# Mutations in a nanobody designed against the MPN domain of SRU_2338

The target was the MPN domain of the UPF0758 protein SRU_2338 from Salinibacter ruber.

Target sequence: QVTCPADVADVYGPLLRDLDKEVFKVVHLNTANVIIGDYTVSEGGLSSSVVEPRGVFEQAILDDAAAVICLHNHPSGNPEPSREDIRITRQLAEAGGTMGIPVHDHLIIAGTKHTSLAERGVI

Starting nanobody, numbered sequentially along the chain: EVQLVESGGGLVQPGGSLTLSCAASGSTSSIDFTAWYRQAPGKKRELVAGIFSRGITRYMDSVKGRFTISRDNAKNSVYLQMNSLRAEDTAVYYCAAFIFAPGSISVYWGQGTLVTVSS

All structures and effects on binding were computed rather than measured, and reflect how a structure prediction model judged each interface.

## 1. R54K

Binder Arg54, in CDR2, formed a salt bridge with Glu58 on a target helix. The R54K mutant was predicted to keep its affinity, and the starting design was retained. Lys54 preserved the salt bridge and also packed against Glu58, suggesting that either positive side chain could serve here.

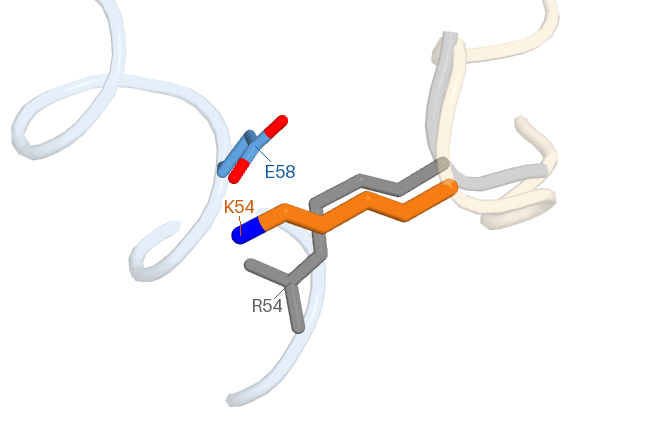
R54K beside target Glu58, with the old side chain in gray, the new one in orange and the target in blue. Each close-up shows one of several predicted models, with close polar atoms joined by dashes; a bond that most other predictions lack is treated as absent in the text.

## 2. I56L

Binder Ile56, also in CDR2, rested against target Glu58, Ile61 and Leu62. On evaluation, I56L was expected to bind about as strongly as the starting design and was not adopted. Leu56 lost the Glu58 contact but still covered Ile61 and Leu62, so this hydrophobic pair appeared to accept either isomer.

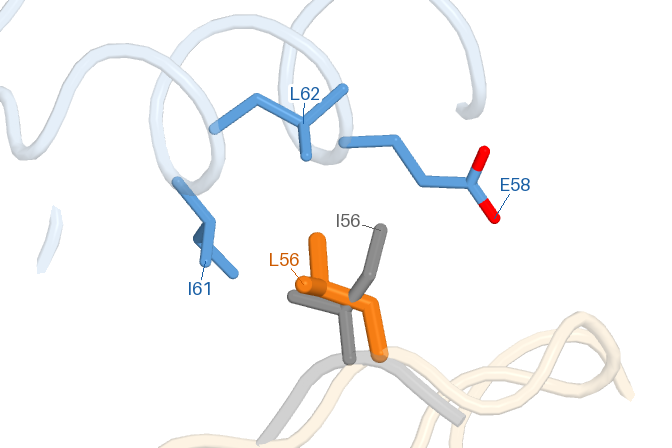
I56L with target Glu58, Ile61 and Leu62.

## 3. R58K and P102T

In CDR2, binder Arg58 lay against target Ile61 and Ile101 and hydrogen-bonded to the backbone of Gly100. In CDR3, Pro102 touched target Ser49. The predicted affinity of the R58K and P102T mutant improved on the starting design, and both mutations were carried forward. Lys58 packed against target Ile61 and Gly100 without the hydrogen bond, while Thr102 only grazed Val50 and Glu52. These contacts did not explain the gain, and this mutant could not separate the two mutations.

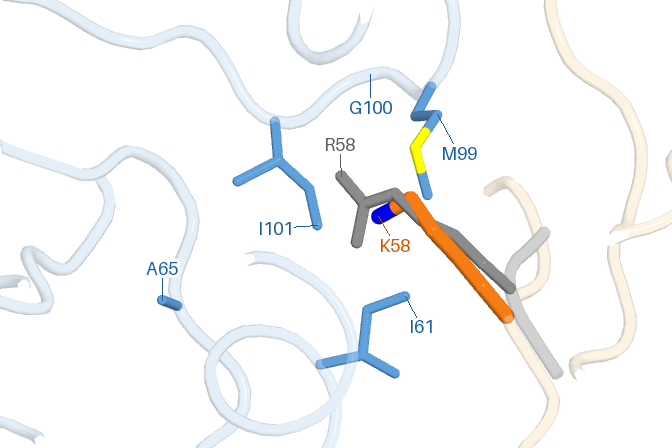
R58K with target Ile61, Ala65, Met99, Gly100 and Ile101.

## 4. I105E

Binder Ile105, in CDR3, sat against the helical target residues Pro53 and Ala95. Judged against the best design so far, I105E conferred greatly diminished predicted binding and was discarded. The mutant could not be placed on the target with confidence. A carboxylate is costly to remove from water, and these nonpolar neighbours probably offered nothing in return.

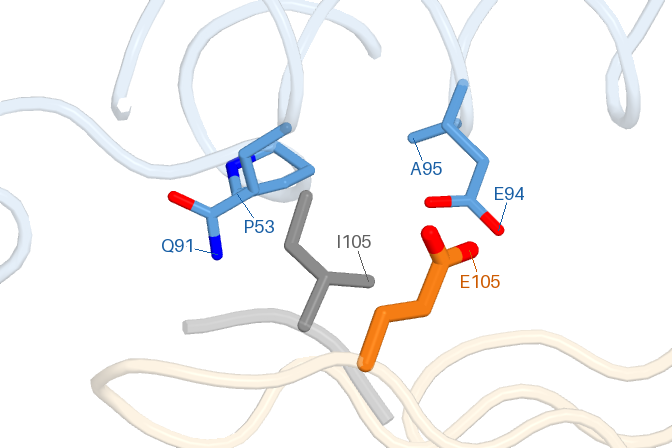
I105E with target Pro53, Gln91, Glu94 and Ala95.

## 5. G103F and I105S

In CDR3, binder Gly103 made a backbone hydrogen bond to target Arg87, and Ile105 contacted target Pro53 and Ala95. The mutant carrying G103F and I105S was predicted to lose much of its affinity, and neither mutation was kept. No reliable binding arrangement emerged. Phenylalanine may have crowded or strained the loop, and serine may have been too small and polar to replace isoleucine, but their effects were not separated.

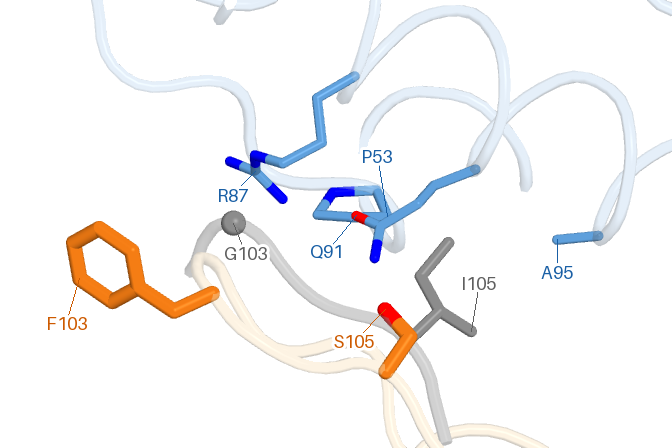
G103F and I105S laid onto the earlier design's pose, with target Pro53, Arg87, Gln91 and Ala95.

## 6. I56K

I56K put a positive charge where binder Ile56 touched target Glu58, Ile61 and Leu62. This binder was computed to bind more weakly than the best design so far and was set aside. Its position on the target was uncertain. Although Glu58 offered a possible charge partner, the result and the tolerance of leucine suggested that covering the hydrophobic pair mattered more.

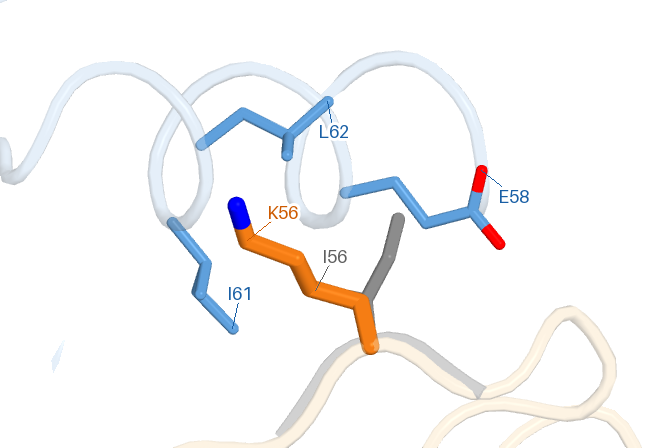
I56K laid onto the earlier design's pose, with target Glu58, Ile61 and Leu62.

## 7. F98N

Binder Phe98, in CDR3, leaned on target Thr98 and Met99. Predicted affinity for F98N showed no real departure from the best design so far, and phenylalanine stayed. Asn98 only brushed Thr98, while the loop's other contacts shifted. Binder Phe100 reached target Ala95 and binder Ala101 gained a backbone hydrogen bond to Gln91, whereas Gly103 and Ile105 lost target Arg87 and Pro53, respectively. Either the ring contributed little or the rearrangement compensated for it.

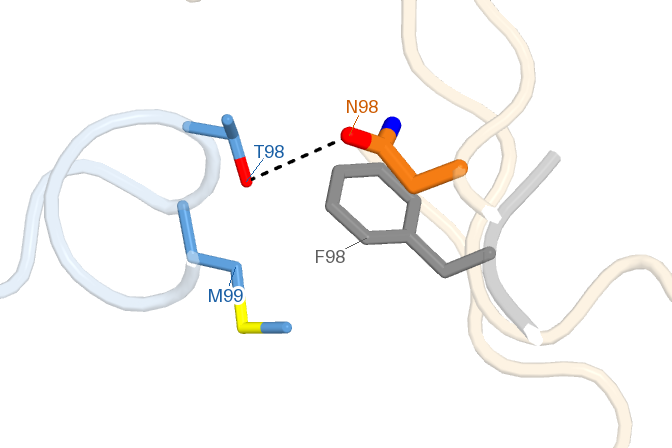
F98N with target Thr98 and Met99.

## 8. D32Y

Binder Asp32, in CDR1, packed against the target's Arg54 and formed a salt bridge with it. Relative to the best design so far, D32Y sharply diminished modelled binding and was rejected. The prediction gave no dependable complex. Tyrosine could not supply the negative charge, so loss of the salt bridge was a likely cause, although the bulky ring may also have interfered.

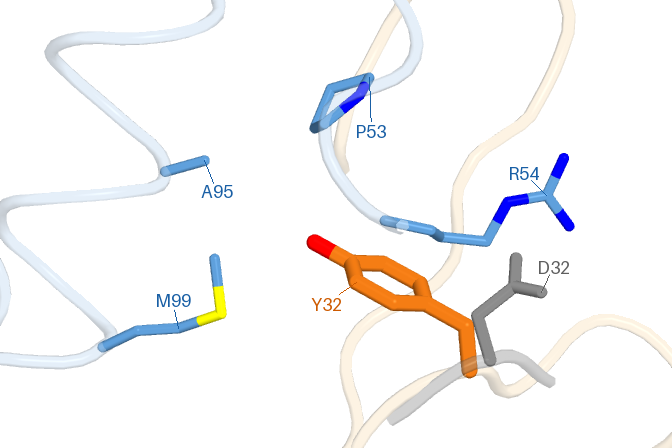
D32Y with target Pro53, Arg54, Ala95 and Met99.

## 9. I105L

I105L moved the branch point of the binder side chain that touched target Pro53 and Ala95. The mutant was predicted to suffer a large loss of affinity, and Ile105 was retained. Its contacts could not be assigned confidently. Because leucine matches isoleucine in size and hydrophobicity, shape seemed important here. Branching next to the backbone may have fitted the target surface or supported the conformation of CDR3.

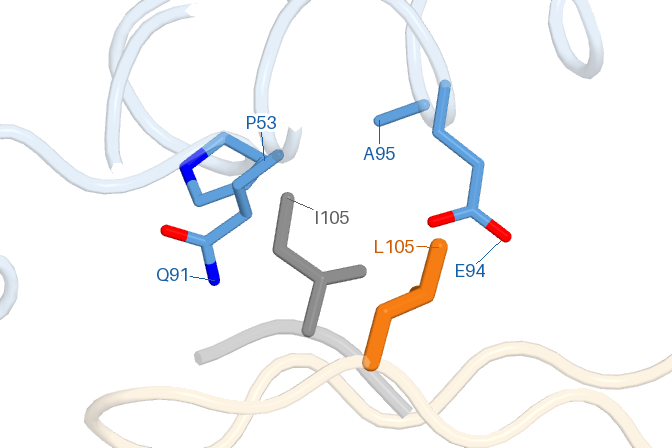
I105L with target Pro53, Gln91, Glu94 and Ala95.

## 10. F52M

Binder Phe52, in CDR2, spanned target Arg54, Phe57, Glu58, Ile61 and Met99. When evaluated, F52M was expected to bind more strongly than the best design so far, and it was carried forward with R58K and P102T. Met52 touched only Glu58 and Ile61, while binder Phe100 now reached target Phe57. The flexible methionine may have relieved crowding and let its neighbours settle against the helix, despite its own smaller footprint.

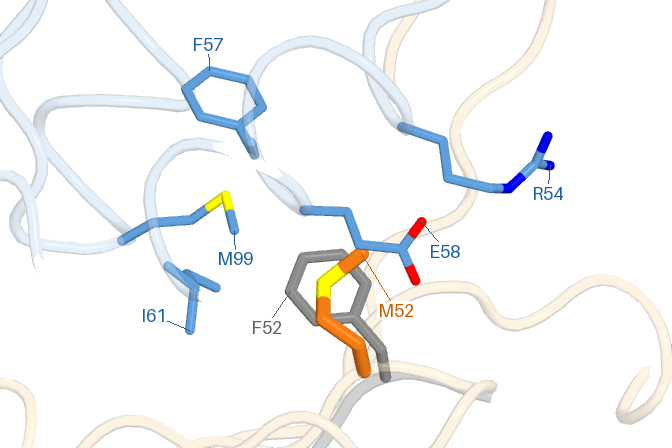
F52M with target Arg54, Phe57, Glu58, Ile61 and Met99.

## 11. F98Y and S104G

In CDR3, binder Phe98 contacted target Thr98 and Met99, and Ser104 made a backbone hydrogen bond to target Gln91. With F98Y and S104G, computed affinity declined from the best design so far, and both were dropped. Tyr98 kept only Thr98, and Gly104 made no lasting contact. Binder Phe100 and Ile105 lost target Phe57 and Pro53, although binder Leu47 and Met52 gained target Met99 and Arg54. F98N had given up Met99 without an apparent penalty, so the added hydroxyl or a loop loosened by glycine seemed likelier causes than that lost contact.

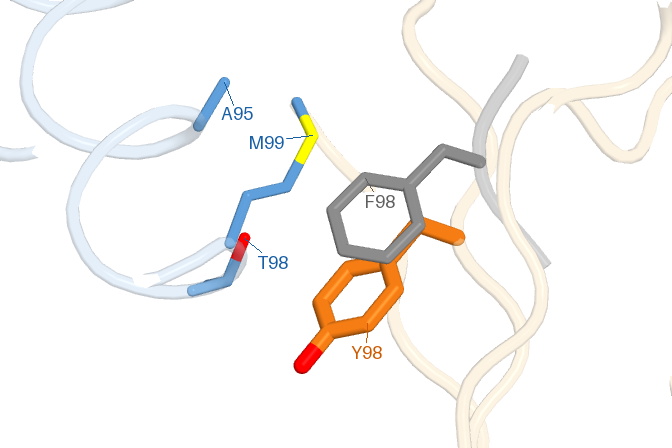
F98Y with target Ala95, Thr98 and Met99.

## 12. I56N and S104L

Binder Ile56 covered target Glu58, Ile61 and Leu62, while Ser104 had its backbone hydrogen bond to target Gln91. Compared with the best design so far, I56N with S104L conferred weaker predicted binding, and the pair was not kept. Asn56 still met Ile61 and Leu62, but Leu104 scarcely reached Gln91. Binder Lys58 exchanged its Ile61 contact for a hydrogen bond to the target's Gly100 backbone. A polar group on the hydrophobic pair may have been unfavorable, as with I56K, but S104L could equally have been responsible.

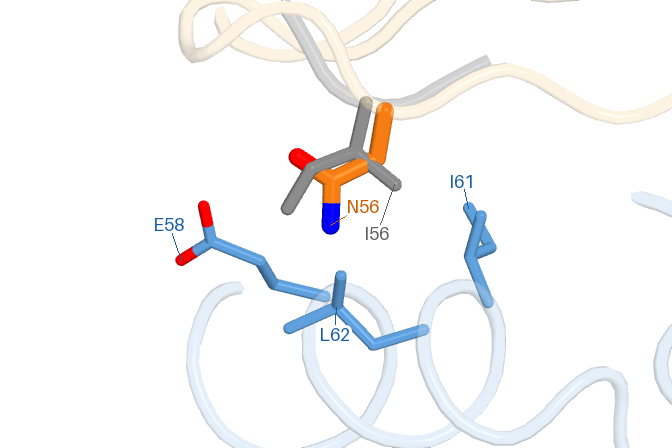
I56N with target Glu58, Ile61 and Leu62.

## 13. I105P

I105P introduced a backbone-constraining ring where binder Ile105 met target Pro53 and Ala95. The mutant lost predicted affinity and was not adopted. Pro105 lay against target Glu94 instead. Among other shifts, binder Phe98 lost target Met99, Phe100 moved from target Phe57 to Ala95, and binder Lys64 gained a salt bridge with target Asp64. The new contacts apparently did not replace the fit of isoleucine.

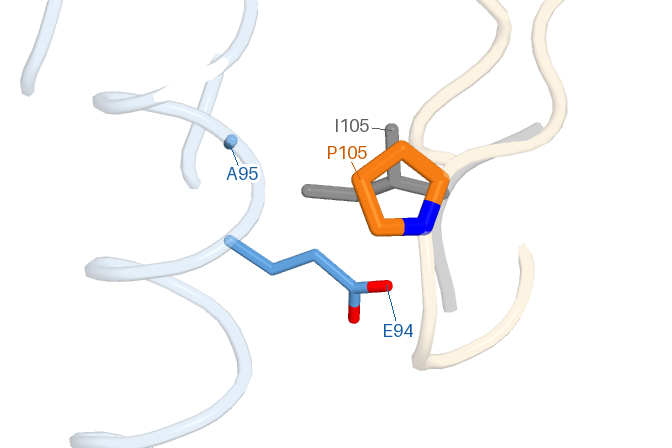
I105P with target Glu94 and Ala95, the old binder laid onto the new pose.

## 14. R54N

R54N removed the charge that binder Arg54 used in its salt bridge with target Glu58. Modelled affinity was about level with the best design so far, so arginine remained. Asn54 hydrogen-bonded to Glu58, binder Ser53 gained a hydrogen bond to the target's Arg54, and binder Phe33 reached target Ile61. Together with R54K, this suggested that a polar partner for Glu58 was sufficient, whether charged or neutral.

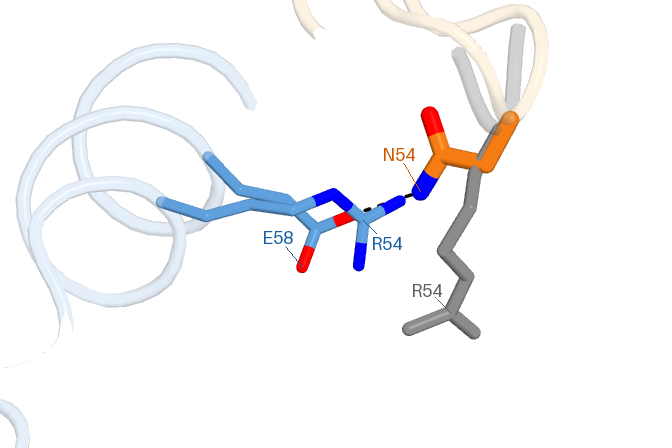
Binder mutation R54N with target Arg54 and Glu58.

## 15. F100L

Binder Phe100, in CDR3, nestled among target Pro53, Arg54, Phe57 and Met99. The F100L binder was predicted to bind more strongly than the best design so far, and the mutation was carried forward. Leu100 kept all of these partners except Phe57, and binder Asp32 gained packing against the target's Arg54. The smaller side chain may have preserved hydrophobic cover while leaving more room for that charge pair.

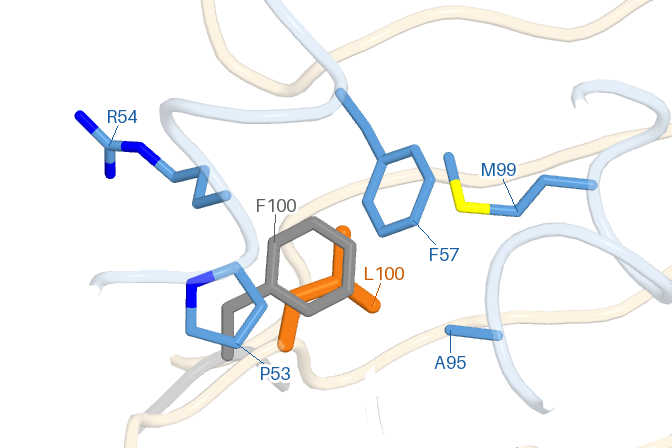
F100L with target Pro53, Arg54, Phe57, Ala95 and Met99.

## 16. T102P

T102P restored the starting residue in CDR3, where binder Thr102 now touched target Ser48 and Ser49 and hydrogen-bonded to the backbone of Val51. Judged against the best design so far, it conferred no clear change in predicted binding, and threonine stayed. Pro102 rested on target Ser49, Glu52 and Pro53, perhaps offsetting the lost hydrogen bond. This pointed toward R58K as the source of the gain in mutant 3, though only tentatively, because other positions had since changed.

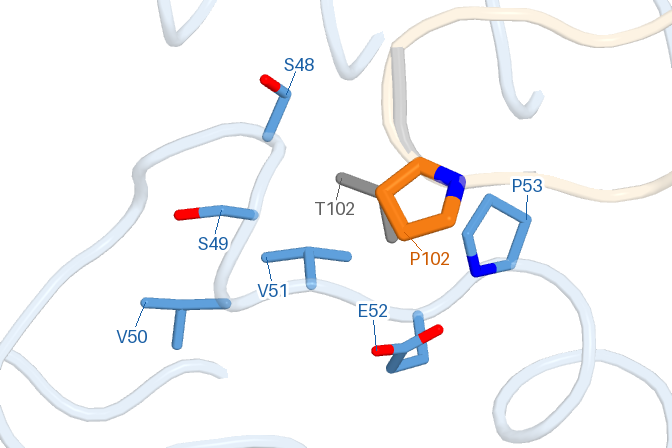
T102P with target residues Ser48 through Pro53.

## 17. L100D

Binder Leu100 packed against target Pro53, Arg54 and Met99. Predicted affinity for L100D fell far below that of the best design so far, and leucine was retained. Asp100 kept Pro53 and hydrogen-bonded to target Gln91, but formed no salt bridge with the target's Arg54. Binder Tyr37, Phe98 and Thr102 also lost packing against target Thr98, Met99 and Ser49, respectively. A charge in this largely hydrophobic site probably unsettled the wider interface.

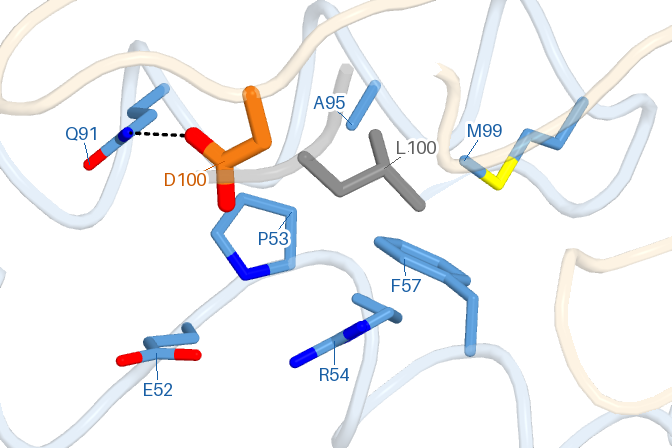
L100D with target Glu52, Pro53, Arg54, Phe57, Gln91, Ala95 and Met99.

## The resulting design and the target's preferences

The best design overall was mutant 15, which carried F52M, R58K, F100L and P102T. It was predicted to bind far better than the starting nanobody, and its interface was modelled with moderate confidence.

Final sequence: EVQLVESGGGLVQPGGSLTLSCAASGSTSSIDFTAWYRQAPGKKRELVAGIMSRGITKYMDSVKGRFTISRDNAKNSVYLQMNSLRAEDTAVYYCAAFILATGSISVYWGQGTLVTVSS

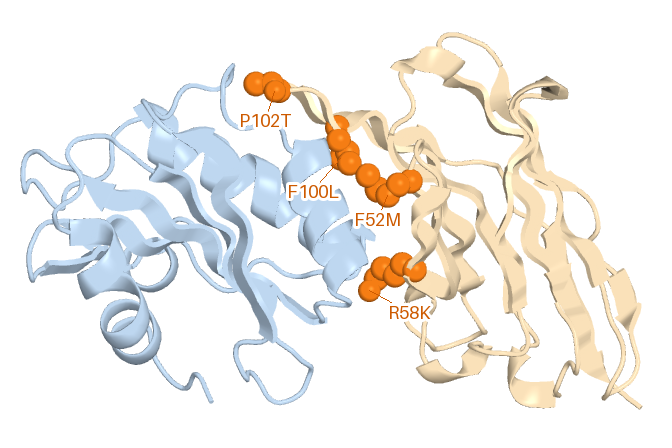
The whole final complex, with the target in pale blue, the binder in pale orange and the side chains that differ from the start as orange spheres.

The predictions favored well-fitted nonpolar side chains against the target's helices, with an acidic partner for target Arg54. In the binder, this meant aspartate at 32, isoleucine at 105 against target Pro53 and Ala95, and isoleucine or leucine at 56 over target Ile61 and Leu62. Methionine at 52 and leucine at 100 were each preferred to phenylalanine, and lysine at 58 was favored with less certainty. Binder Phe33 and framework Tyr37 contacted target Met99 and Thr98, respectively, but were never varied.

Other binder positions were more permissive: 54 accepted arginine, lysine or asparagine, 98 accepted phenylalanine or asparagine, and 102 accepted threonine or proline. Gly103 and Ser104 were changed only in double mutants, all with weaker predicted binding, so their own requirements remained unresolved. The predictions argued against lysine at 56 and aspartate at 100, even with opposite charges nearby on the target, against exchanging Asp32 for a bulky neutral residue, and against replacing Ile105, even with leucine.